# Changing the interface of a minibinder against bacterial 6,7-dimethyl-8-ribityllumazine synthase

The target was bacterial 6,7-dimethyl-8-ribityllumazine synthase.

Target sequence: MNQSSANTQLLDVKTQHIAFIHASWHTDIVLNCLEGFRTQMAESGYDIDKIDVFPVPGAYEIPLQAKLLAKTGQYAAIACSGLVVDGGIYRHDFVAQAVCTGLMQVQLETEVPVLTAVLTPHHFHDGDEHSEYFLRHFIKKGRELANACDGAIKLTASVKARIL

Starting binder sequence: SNFSALFSFYNTLKKGGYGPLGDVWARMSEEDRKKADELAERLKNSDDPYEQLELIKQLREIFEKYVPEYMLEVFDFFIRKVERVIAEQ

Structure prediction before any mutation:
């Protein structure tokens, strides 16, 4: 791999699109996550007009849509928001486990990074100030997802440049 | 600005291709495509929350003919966001 070819490949990943898949359940949580994600990706130098947004009905739909989008070759990474774990007597959420397992399989099969936010609403006291804190928390989760996405894109591109 | 995520969704609809949004734009009438573009452009340039609310509602009305109900939640989220801005004035 010569340096010119490697530099071109790294620049190309920041000009590629990123897919954001979100469930249409708990929209106040998952769309605030998207806002945080977009804000942080812009701060990291990405063109946020190249973040394509794909609503899906629920969390079960995420892995198949992630696979279909990854196989297009258009996306440097796929970010997902829609795993909401409320807690309860069962420590395992079968939906969340199945989705996370499926998303791991997608990224391994397609070699496209797949990142997901697992969002846990905390129990909050009733009140107007608590409602605002609640929503800001999920914006922060979106920023964390963006940092993971940026890191995965850079790592994957760097490794591919060295082995091709 | 405040609606950049809505515009990302809107532009994804126009792009077409793979995924759950793949044929929506193509299935829309030419009249509806033209009107949606006009409304989106006005929304992009609007600073008036009453105008913004009306424009998002009109976009929602167009797309409810073509997209499943769960996708309308994207519009409904921004409608509620603008309604809160109006209520706080």
């Amino acid at each position: 791999m010569n340096q010119s070819s490697a530099n071109t490949q790294l620049l190309d990943v920041k000009t590629q699109h990123i897919a954001f898949i979100h469930a249409s359940w708990h929209t106040d949580i998952v769309l605030n996550c998207l806002e945080g994600f977009r804000t942080q990706m812009a701060e990291s130098g990405y063109d946020i007009d190249k973040i394509d947004v794909f609503p899906v009905p629920g969390a079960y739909e995420i892995p198949l849509q992630a696979k279909l989008l990854a196989k297009t070759g258009q996306y440097a990474a796929i970010a997902c928001s829609g795993l909401v774990v409320d807690g309860g007597i069962y420590r395992h959420d079968f939906v969340a486990q199945a989705v996370c397992t499926g998303l791991m399989q997608v990224q391994l099969e397609t070699e496209v990074p797949v990142l997901t936010a697992v969002l846990t609403p905390h129990h909050f006291h009733d009140g107007d100030e608590h409602s605002e804190y609640f929503l800001r928390h999920f914006i922060k989760k979106g920023r964390e997802l963006a940092n993971a996405c940026d890191g995965a894109i850079k790592l994957t591109a760097s490794v591919k440049a060295r082995i091709l | 600005s405040n609606f950049s995520a809505l515009f990302s969704f809107y532009n994804t609809l126009k792009k077409g291709g793979y995924g759950p949004l793949g044929d929506v734009w193509a299935r829309m009438s030419e009249e509806d495509r033209k009107k949606a573009d006009e409304l989106a452009e006005r929304l992009k340039n609007s600073d008036d929350p009453y105008e913004q609310l009306e424009l998002i509602k009109q976009l929602r009305e167009i797309f409810e003919k073509y997209v499943p109900e769960y996708m309308l939640e994207v519009f409904d989220f921004f409608i509620r966001k603008v309604e809160r801005v109006i209520a706080e004035q």

All structures and binding outcomes described here were computed, not measured.

## Design 1: Lys15Arg/Ala26Asp

With Lys15Arg/Ala26Asp, the binder was predicted to bind more tightly than the starting design. In helix 1, Lys15 had formed a salt bridge with target Asp52. Arginine kept it and added hydrogen bonds to target His17, Gln74 and Tyr75, as its broad guanidinium group allows. Position 26, in helix 2, made no lasting contact, so arginine was the likelier contributor, though it was not tested alone. This design became the current lead.

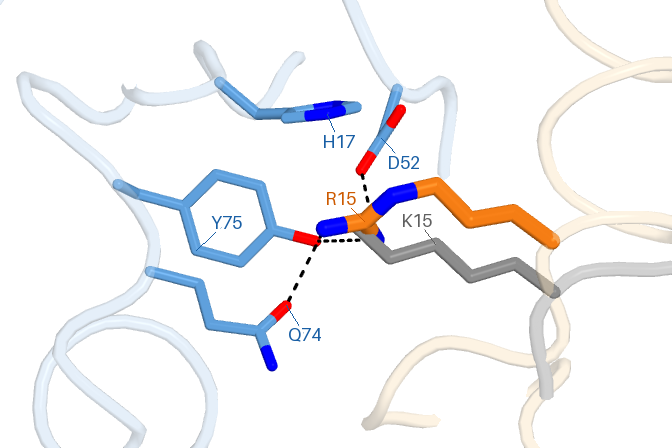
Lys15Arg, with the old side chain in gray, the new one in orange, and target His17, Asp52, Gln74 and Tyr75 in blue. In every panel, a dashed line is a polar contact in that particular model; only those that persist from model to model count as bonds in the text.

## Design 2: Gly19Tyr/Tyr70Met/Arg84Asn

The calculation strongly disfavored Gly19Tyr/Tyr70Met/Arg84Asn. In the current lead's helix 5, Tyr70 had rested against target Ser24, Val56 and Pro57, and Arg84 had hydrogen-bonded to target His130. Loop residue Gly19 had only grazed target Leu69. Losing the aromatic ring at 70 may have mattered, but no reliable complex emerged to show this.

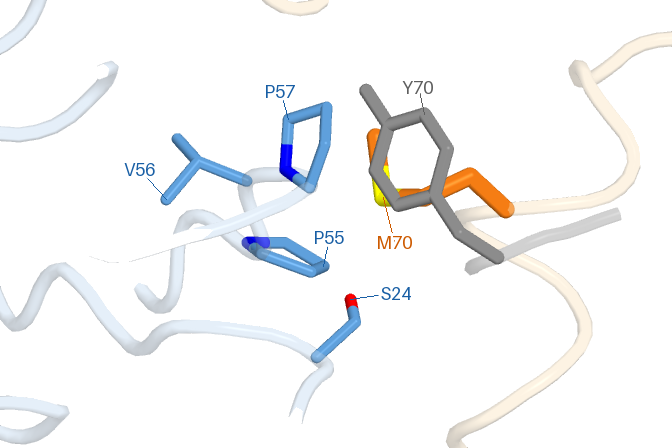
Tyr70Met beside target Ser24, Pro55, Val56 and Pro57.

## Design 3: Ser4Lys/Thr12Ile

Ser4Lys/Thr12Ile made the modelled interaction much weaker, leaving the binder's placement uncertain. In helix 1, Ser4 had hydrogen-bonded to target Glu35 and Arg38, and Thr12 to the backbone of target strand residue Val53. Isoleucine lacks threonine's hydroxyl, and lysine may have been repelled by Arg38.

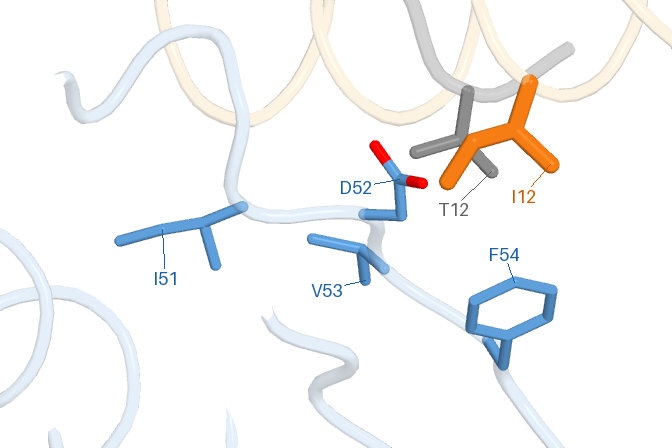
Thr12Ile beside target Asp52, Val53 and Phe54.

## Design 4: Ala5Leu/Ser8Asn

Ala5Leu/Ser8Asn, in helix 1, was predicted to be advantageous. Ala5 had touched only Leu34 of a target helix, whereas the longer leucine also reached Glu35 and Arg38. Asn8 preserved serine's hydrogen bond to target Arg38 and added bonds to the target backbone at Ile48 and Ile51. Fuller packing, the amide's reach, or both apparently outweighed lost contacts from binder Arg80 and Arg84. Both changes joined the current lead.

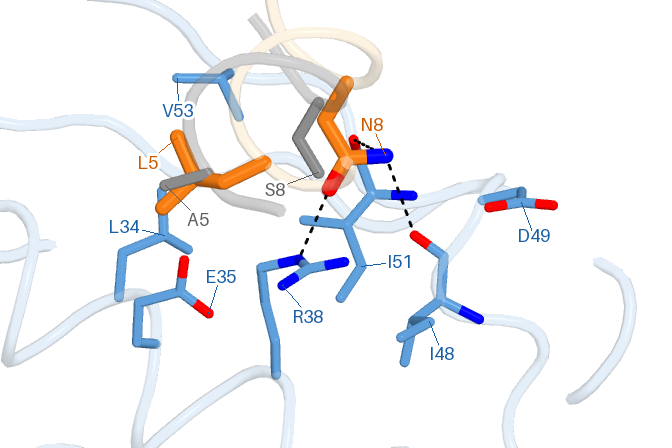
Ala5Leu/Ser8Asn with target Leu34, Glu35, Arg38, Ile48 and Ile51.

## Design 5: Asn8Phe/Phe9Glu/Tyr70Arg

The Asn8Phe/Phe9Glu/Tyr70Arg design was predicted to bind far more weakly and could not be placed reliably. Phenylalanine could not supply Asn8's side-chain hydrogen bonds. The other changes put charges where binder rings had covered largely nonpolar surface: Phe9 on target Val53 and Pro55, and Tyr70 on target Pro55 through Pro57. Any of these could have been costly.

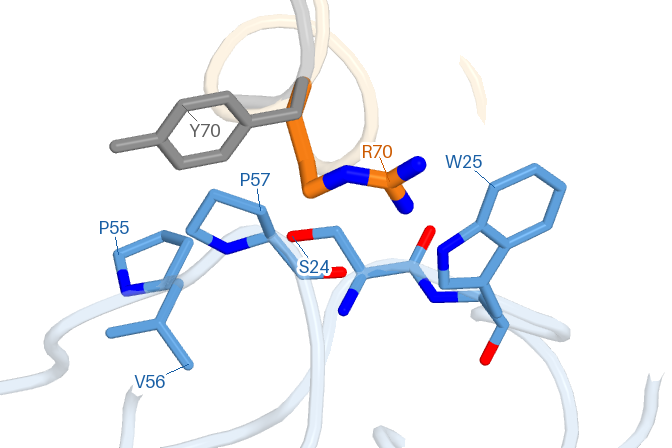
Tyr70Arg, laid onto the earlier design's pose, near target Ser24, Trp25, Pro55 and Pro57.

## Design 6: Leu5Trp/Arg15Lys

Leu5Trp/Arg15Lys was predicted to be tolerated, faring about as well as the current lead without replacing it. Trp5 kept target Leu34 and Glu35 and exchanged Arg38 for Leu31 and Val53. Lys15 retained the salt bridge to target Asp52 but lost His17 and Gln74. A hydrophobic gain may have offset a polar loss, or neither change mattered much.

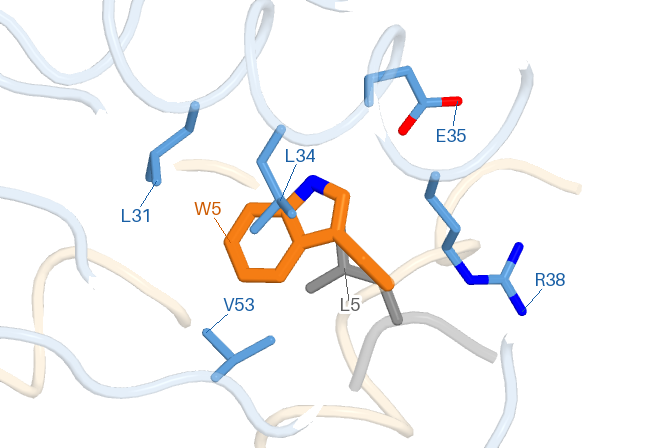
Leu5Trp among target Leu31, Leu34, Glu35, Arg38 and Val53.

## Design 7: Ser4Val/Asn8Asp

Ser4Val/Asn8Asp was predicted to be severely damaging, and it gave no trustworthy complex. Valine removed the hydroxyl that had bonded to target Arg38. Aspartate might have paired with that arginine but, unlike asparagine, cannot donate hydrogen bonds, which probably compromised the links to the target backbone at Ile48 and Ile51.

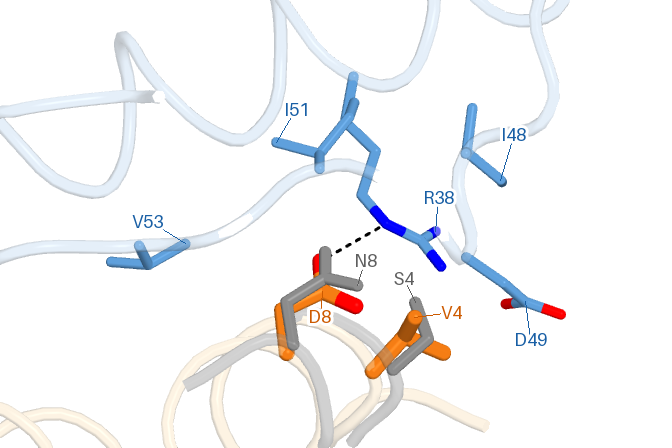
Ser4Val/Asn8Asp near target Arg38, Ile48 and Ile51.

## Design 8: Arg15His/Tyr18Phe

The modelled interaction got weaker with Arg15His/Tyr18Phe. The shorter His15 kept none of arginine's contacts with target His17, Asp52 and Gln74. In the binder loop, Phe18 settled against target Thr72, Gln74 and Tyr75, whereas tyrosine had only brushed the surface. This packing apparently did not make up for the lost salt bridge and hydrogen bond.

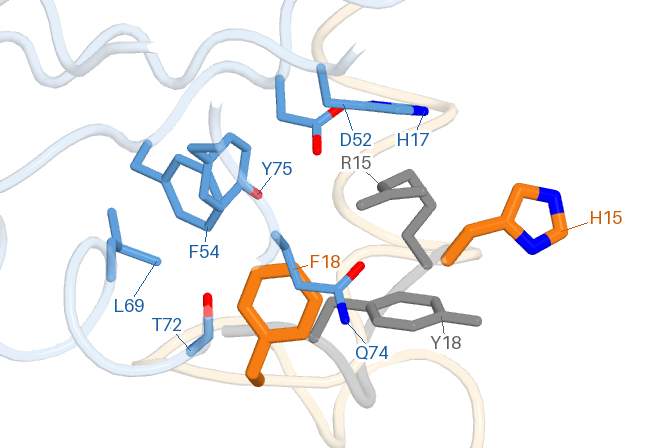
Arg15His/Tyr18Phe with target His17, Asp52, Thr72, Gln74 and Tyr75.

## Design 9: Leu21Gly/Val74Ile/Phe77Tyr

The calculation favored Leu21Gly/Val74Ile/Phe77Tyr. In helix 5, Ile74 packed against target Leu31, which valine had scarcely reached. Tyr77 stayed on target Asp28 and Leu31, left Thr27, and hydrogen-bonded to Asn32, presumably through its added hydroxyl. Binder Lys81 also gained a salt bridge to target Glu35, while Gly21 gave up a loop contact with target Phe54. No change could be credited alone, and all three were carried into the current lead.

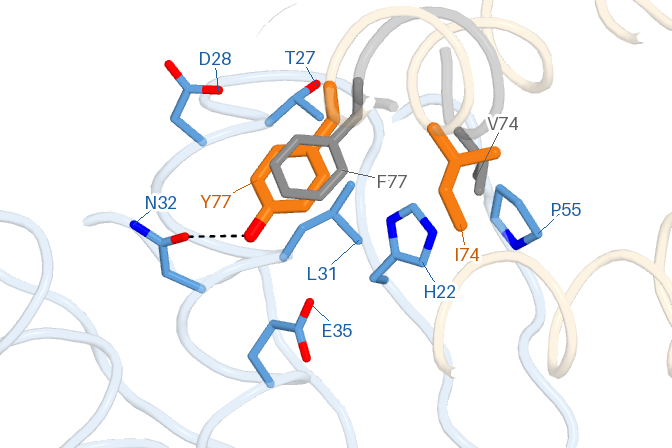
Val74Ile/Phe77Tyr beside target Thr27, Asp28, Leu31 and Asn32.

## Design 10: Thr12His/Tyr70His

Thr12His/Tyr70His was predicted to weaken binding greatly, and no dependable arrangement was found. Thr12 had fitted between target Asp52 and Phe54 while bonding to the Val53 backbone, a geometry that bulkier histidine probably could not copy. At position 70, a smaller, more polar ring may have covered target Pro55 through Pro57 less well.

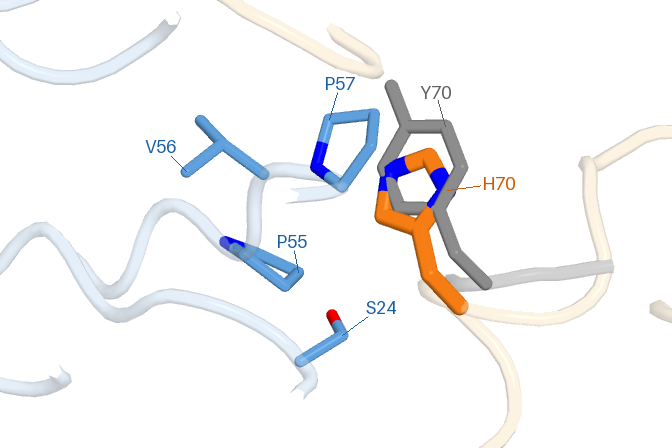
Tyr70His near target Ser24, Pro55, Val56 and Pro57.

## Design 11: Phe9Leu/Pro20Met

With Phe9Leu/Pro20Met, the modelled interaction became much weaker. Leu9 kept target Pro55 but lost Val53, and Met20 kept target Phe54 but lost Gln65. Binder Met71 also left target Pro55. Leucine seemed too small to span the patch, and replacing proline may have loosened the binder's loop.

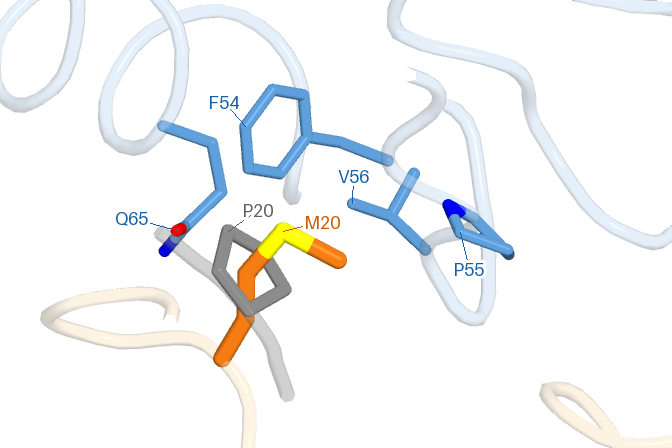
Pro20Met beside target Phe54, Pro55 and Gln65.

## Design 12: Tyr70Glu/Tyr77Val

Tyr70Glu/Tyr77Val was heavily disfavored by the calculation, which left the binding mode unresolved. Both aromatic anchors of helix 5 were gone. Glutamate was probably ill suited to the nonpolar target stretch from Pro55 to Pro57, and valine lacked both tyrosine's reach across target Asp28 and Leu31 and its hydroxyl for Asn32.

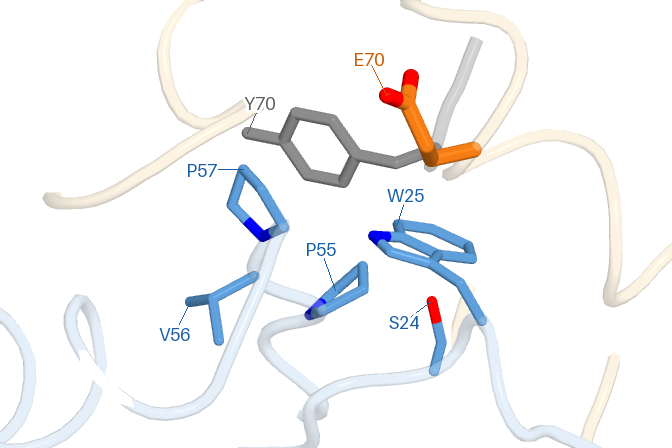
Tyr70Glu with target Ser24, Trp25, Pro55, Val56 and Pro57.

## Design 13: Leu5Tyr/Pro20Phe/Tyr77Phe

The binder carrying Leu5Tyr/Pro20Phe/Tyr77Phe was predicted to bind much more weakly. Tyr5 turned toward target Leu31 and Val53 and hydrogen-bonded to His22, while binder Ile74 and Phe9 lost their respective contacts with Leu31 and Val53. Phe20 lost target Phe54, and Phe77 the bond to target Asn32. Since tryptophan had been accommodated at position 5 in design 6, bulk there seemed an insufficient explanation by itself.

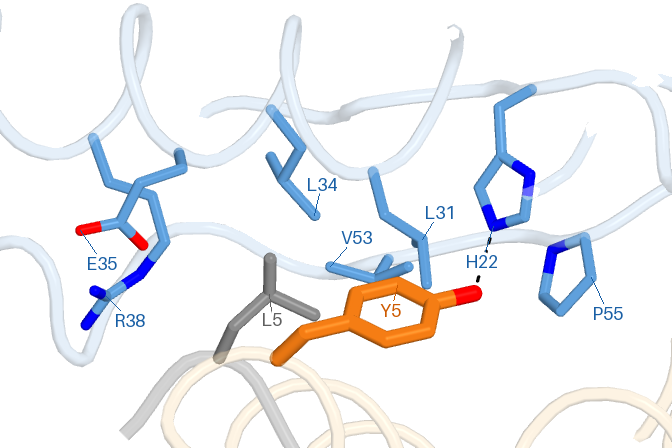
Leu5Tyr among target His22, Leu31, Leu34 and Val53.

## Design 14: Phe9Val/Thr12Val/Tyr77Phe

Phe9Val/Thr12Val/Tyr77Phe was predicted to be very damaging. Val9 touched target Val53 but no longer Pro55. Val12, shaped like threonine but without its hydroxyl, lost the bond to the target Val53 backbone and the packing against Phe54. Phe77 touched target Asn32 without hydrogen-bonding to it. Binder Asn8 also lost its bond to target Arg38, suggesting a wider loosening of helix 1.

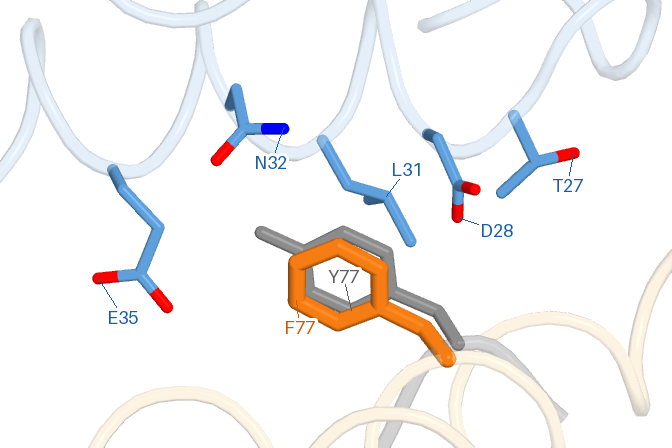
Tyr77Phe beside target Asp28, Leu31 and Asn32.

## Design 15: Asn8Phe/Glu73Asp

The calculation strongly disfavored Asn8Phe/Glu73Asp and yielded no credible complex. As in design 5, a bulky ring replaced the amide that had bonded to target Arg38 and the Ile48 backbone. In helix 5, the shorter Asp73 may also have fallen short of target Thr27, glutamate's hydrogen-bond partner.

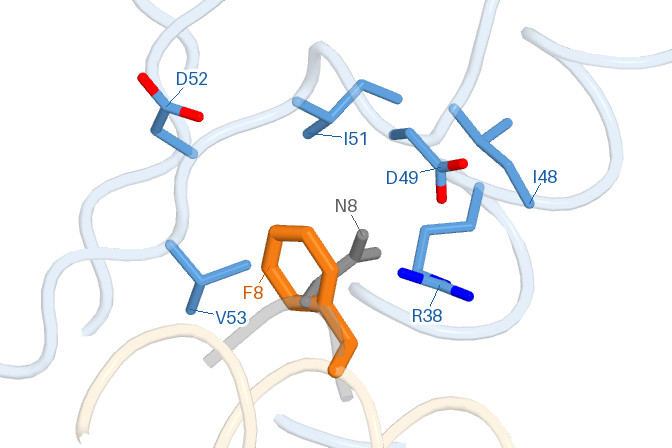
Asn8Phe near target Arg38, Ile48, Ile51 and Val53.

## Design 16: Arg15Asp/Lys81Arg

Arg15Asp/Lys81Arg made the modelled interaction far weaker, with the binder's position in doubt. Asp15 put a negative charge where arginine had paired with target Asp52, making repulsion a plausible cause. Arg81 conserved the charge that had engaged target Glu35 and seemed the milder change, although the two were not separated.

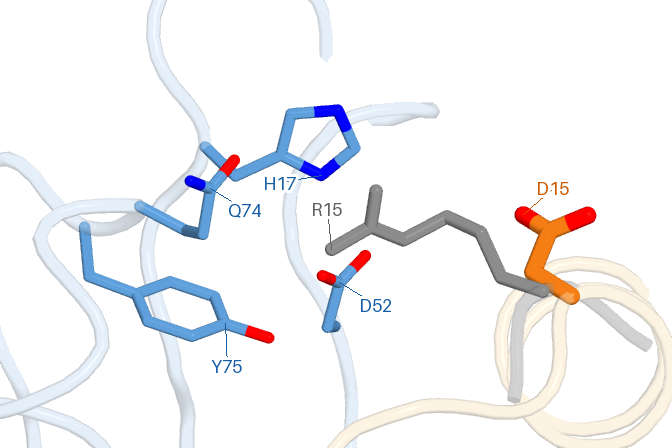
Arg15Asp beside target His17, Asp52, Gln74 and Tyr75.

## Lessons from the combined changes

The best design overall was design 9, which carried Ala5Leu/Ser8Asn/Lys15Arg/Leu21Gly/Ala26Asp/Val74Ile/Phe77Tyr. Its interface was modelled with confidence, and it was predicted to bind far more tightly than the starting binder.

Final binder sequence: SNFSLLFNFYNTLKRGGYGPGGDVWDRMSEEDRKKADELAERLKNSDDPYEQLELIKQLREIFEKYVPEYMLEIFDYFIRKVERVIAEQ

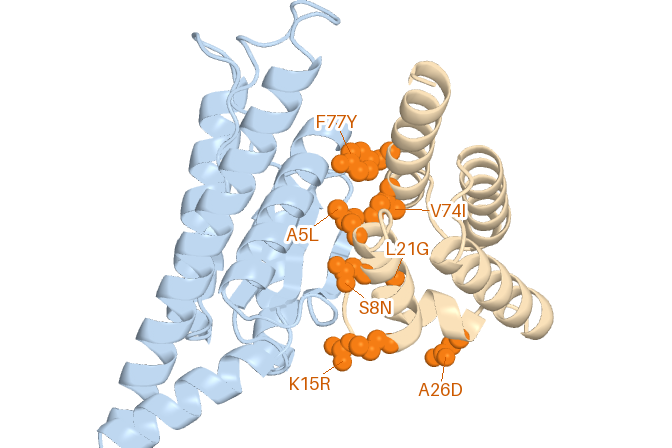
The whole final complex, with the target pale blue, the binder pale orange, and side chains that differ from the start as orange spheres.

Because changes always came in groups, preferences at single positions remained inferences. In binder helix 1, the predictions favored hydrophobic packing flanked by well-fitted polar groups. Leu5, or possibly tryptophan, covered target Leu34, and Phe9 spanned target Val53 and Pro55. Ser4 and Asn8 engaged target Arg38, Asn8 and Thr12 bonded to exposed target backbone, and a long cation at 15, preferably arginine, met target Asp52.

Elsewhere, they favored loop residue Pro20 against target Phe54 and, in helix 5, Tyr70 over target Pro55 through Pro57, with Ile74 and Tyr77 around target Leu31. Binder Glu73 and Tyr77 supplied hydrogen bonds to target Thr27 and Asn32, and binder Arg80 and Lys81 supplied positive charges for target Asp28 and Glu35.

The calculation disfavored designs that shrank or charged the aromatic residues at binder positions 9 and 70, replaced Pro20, altered the hydrogen-bonding side chains Ser4, Asn8, Thr12 or Tyr77, or removed the positive charge at 15.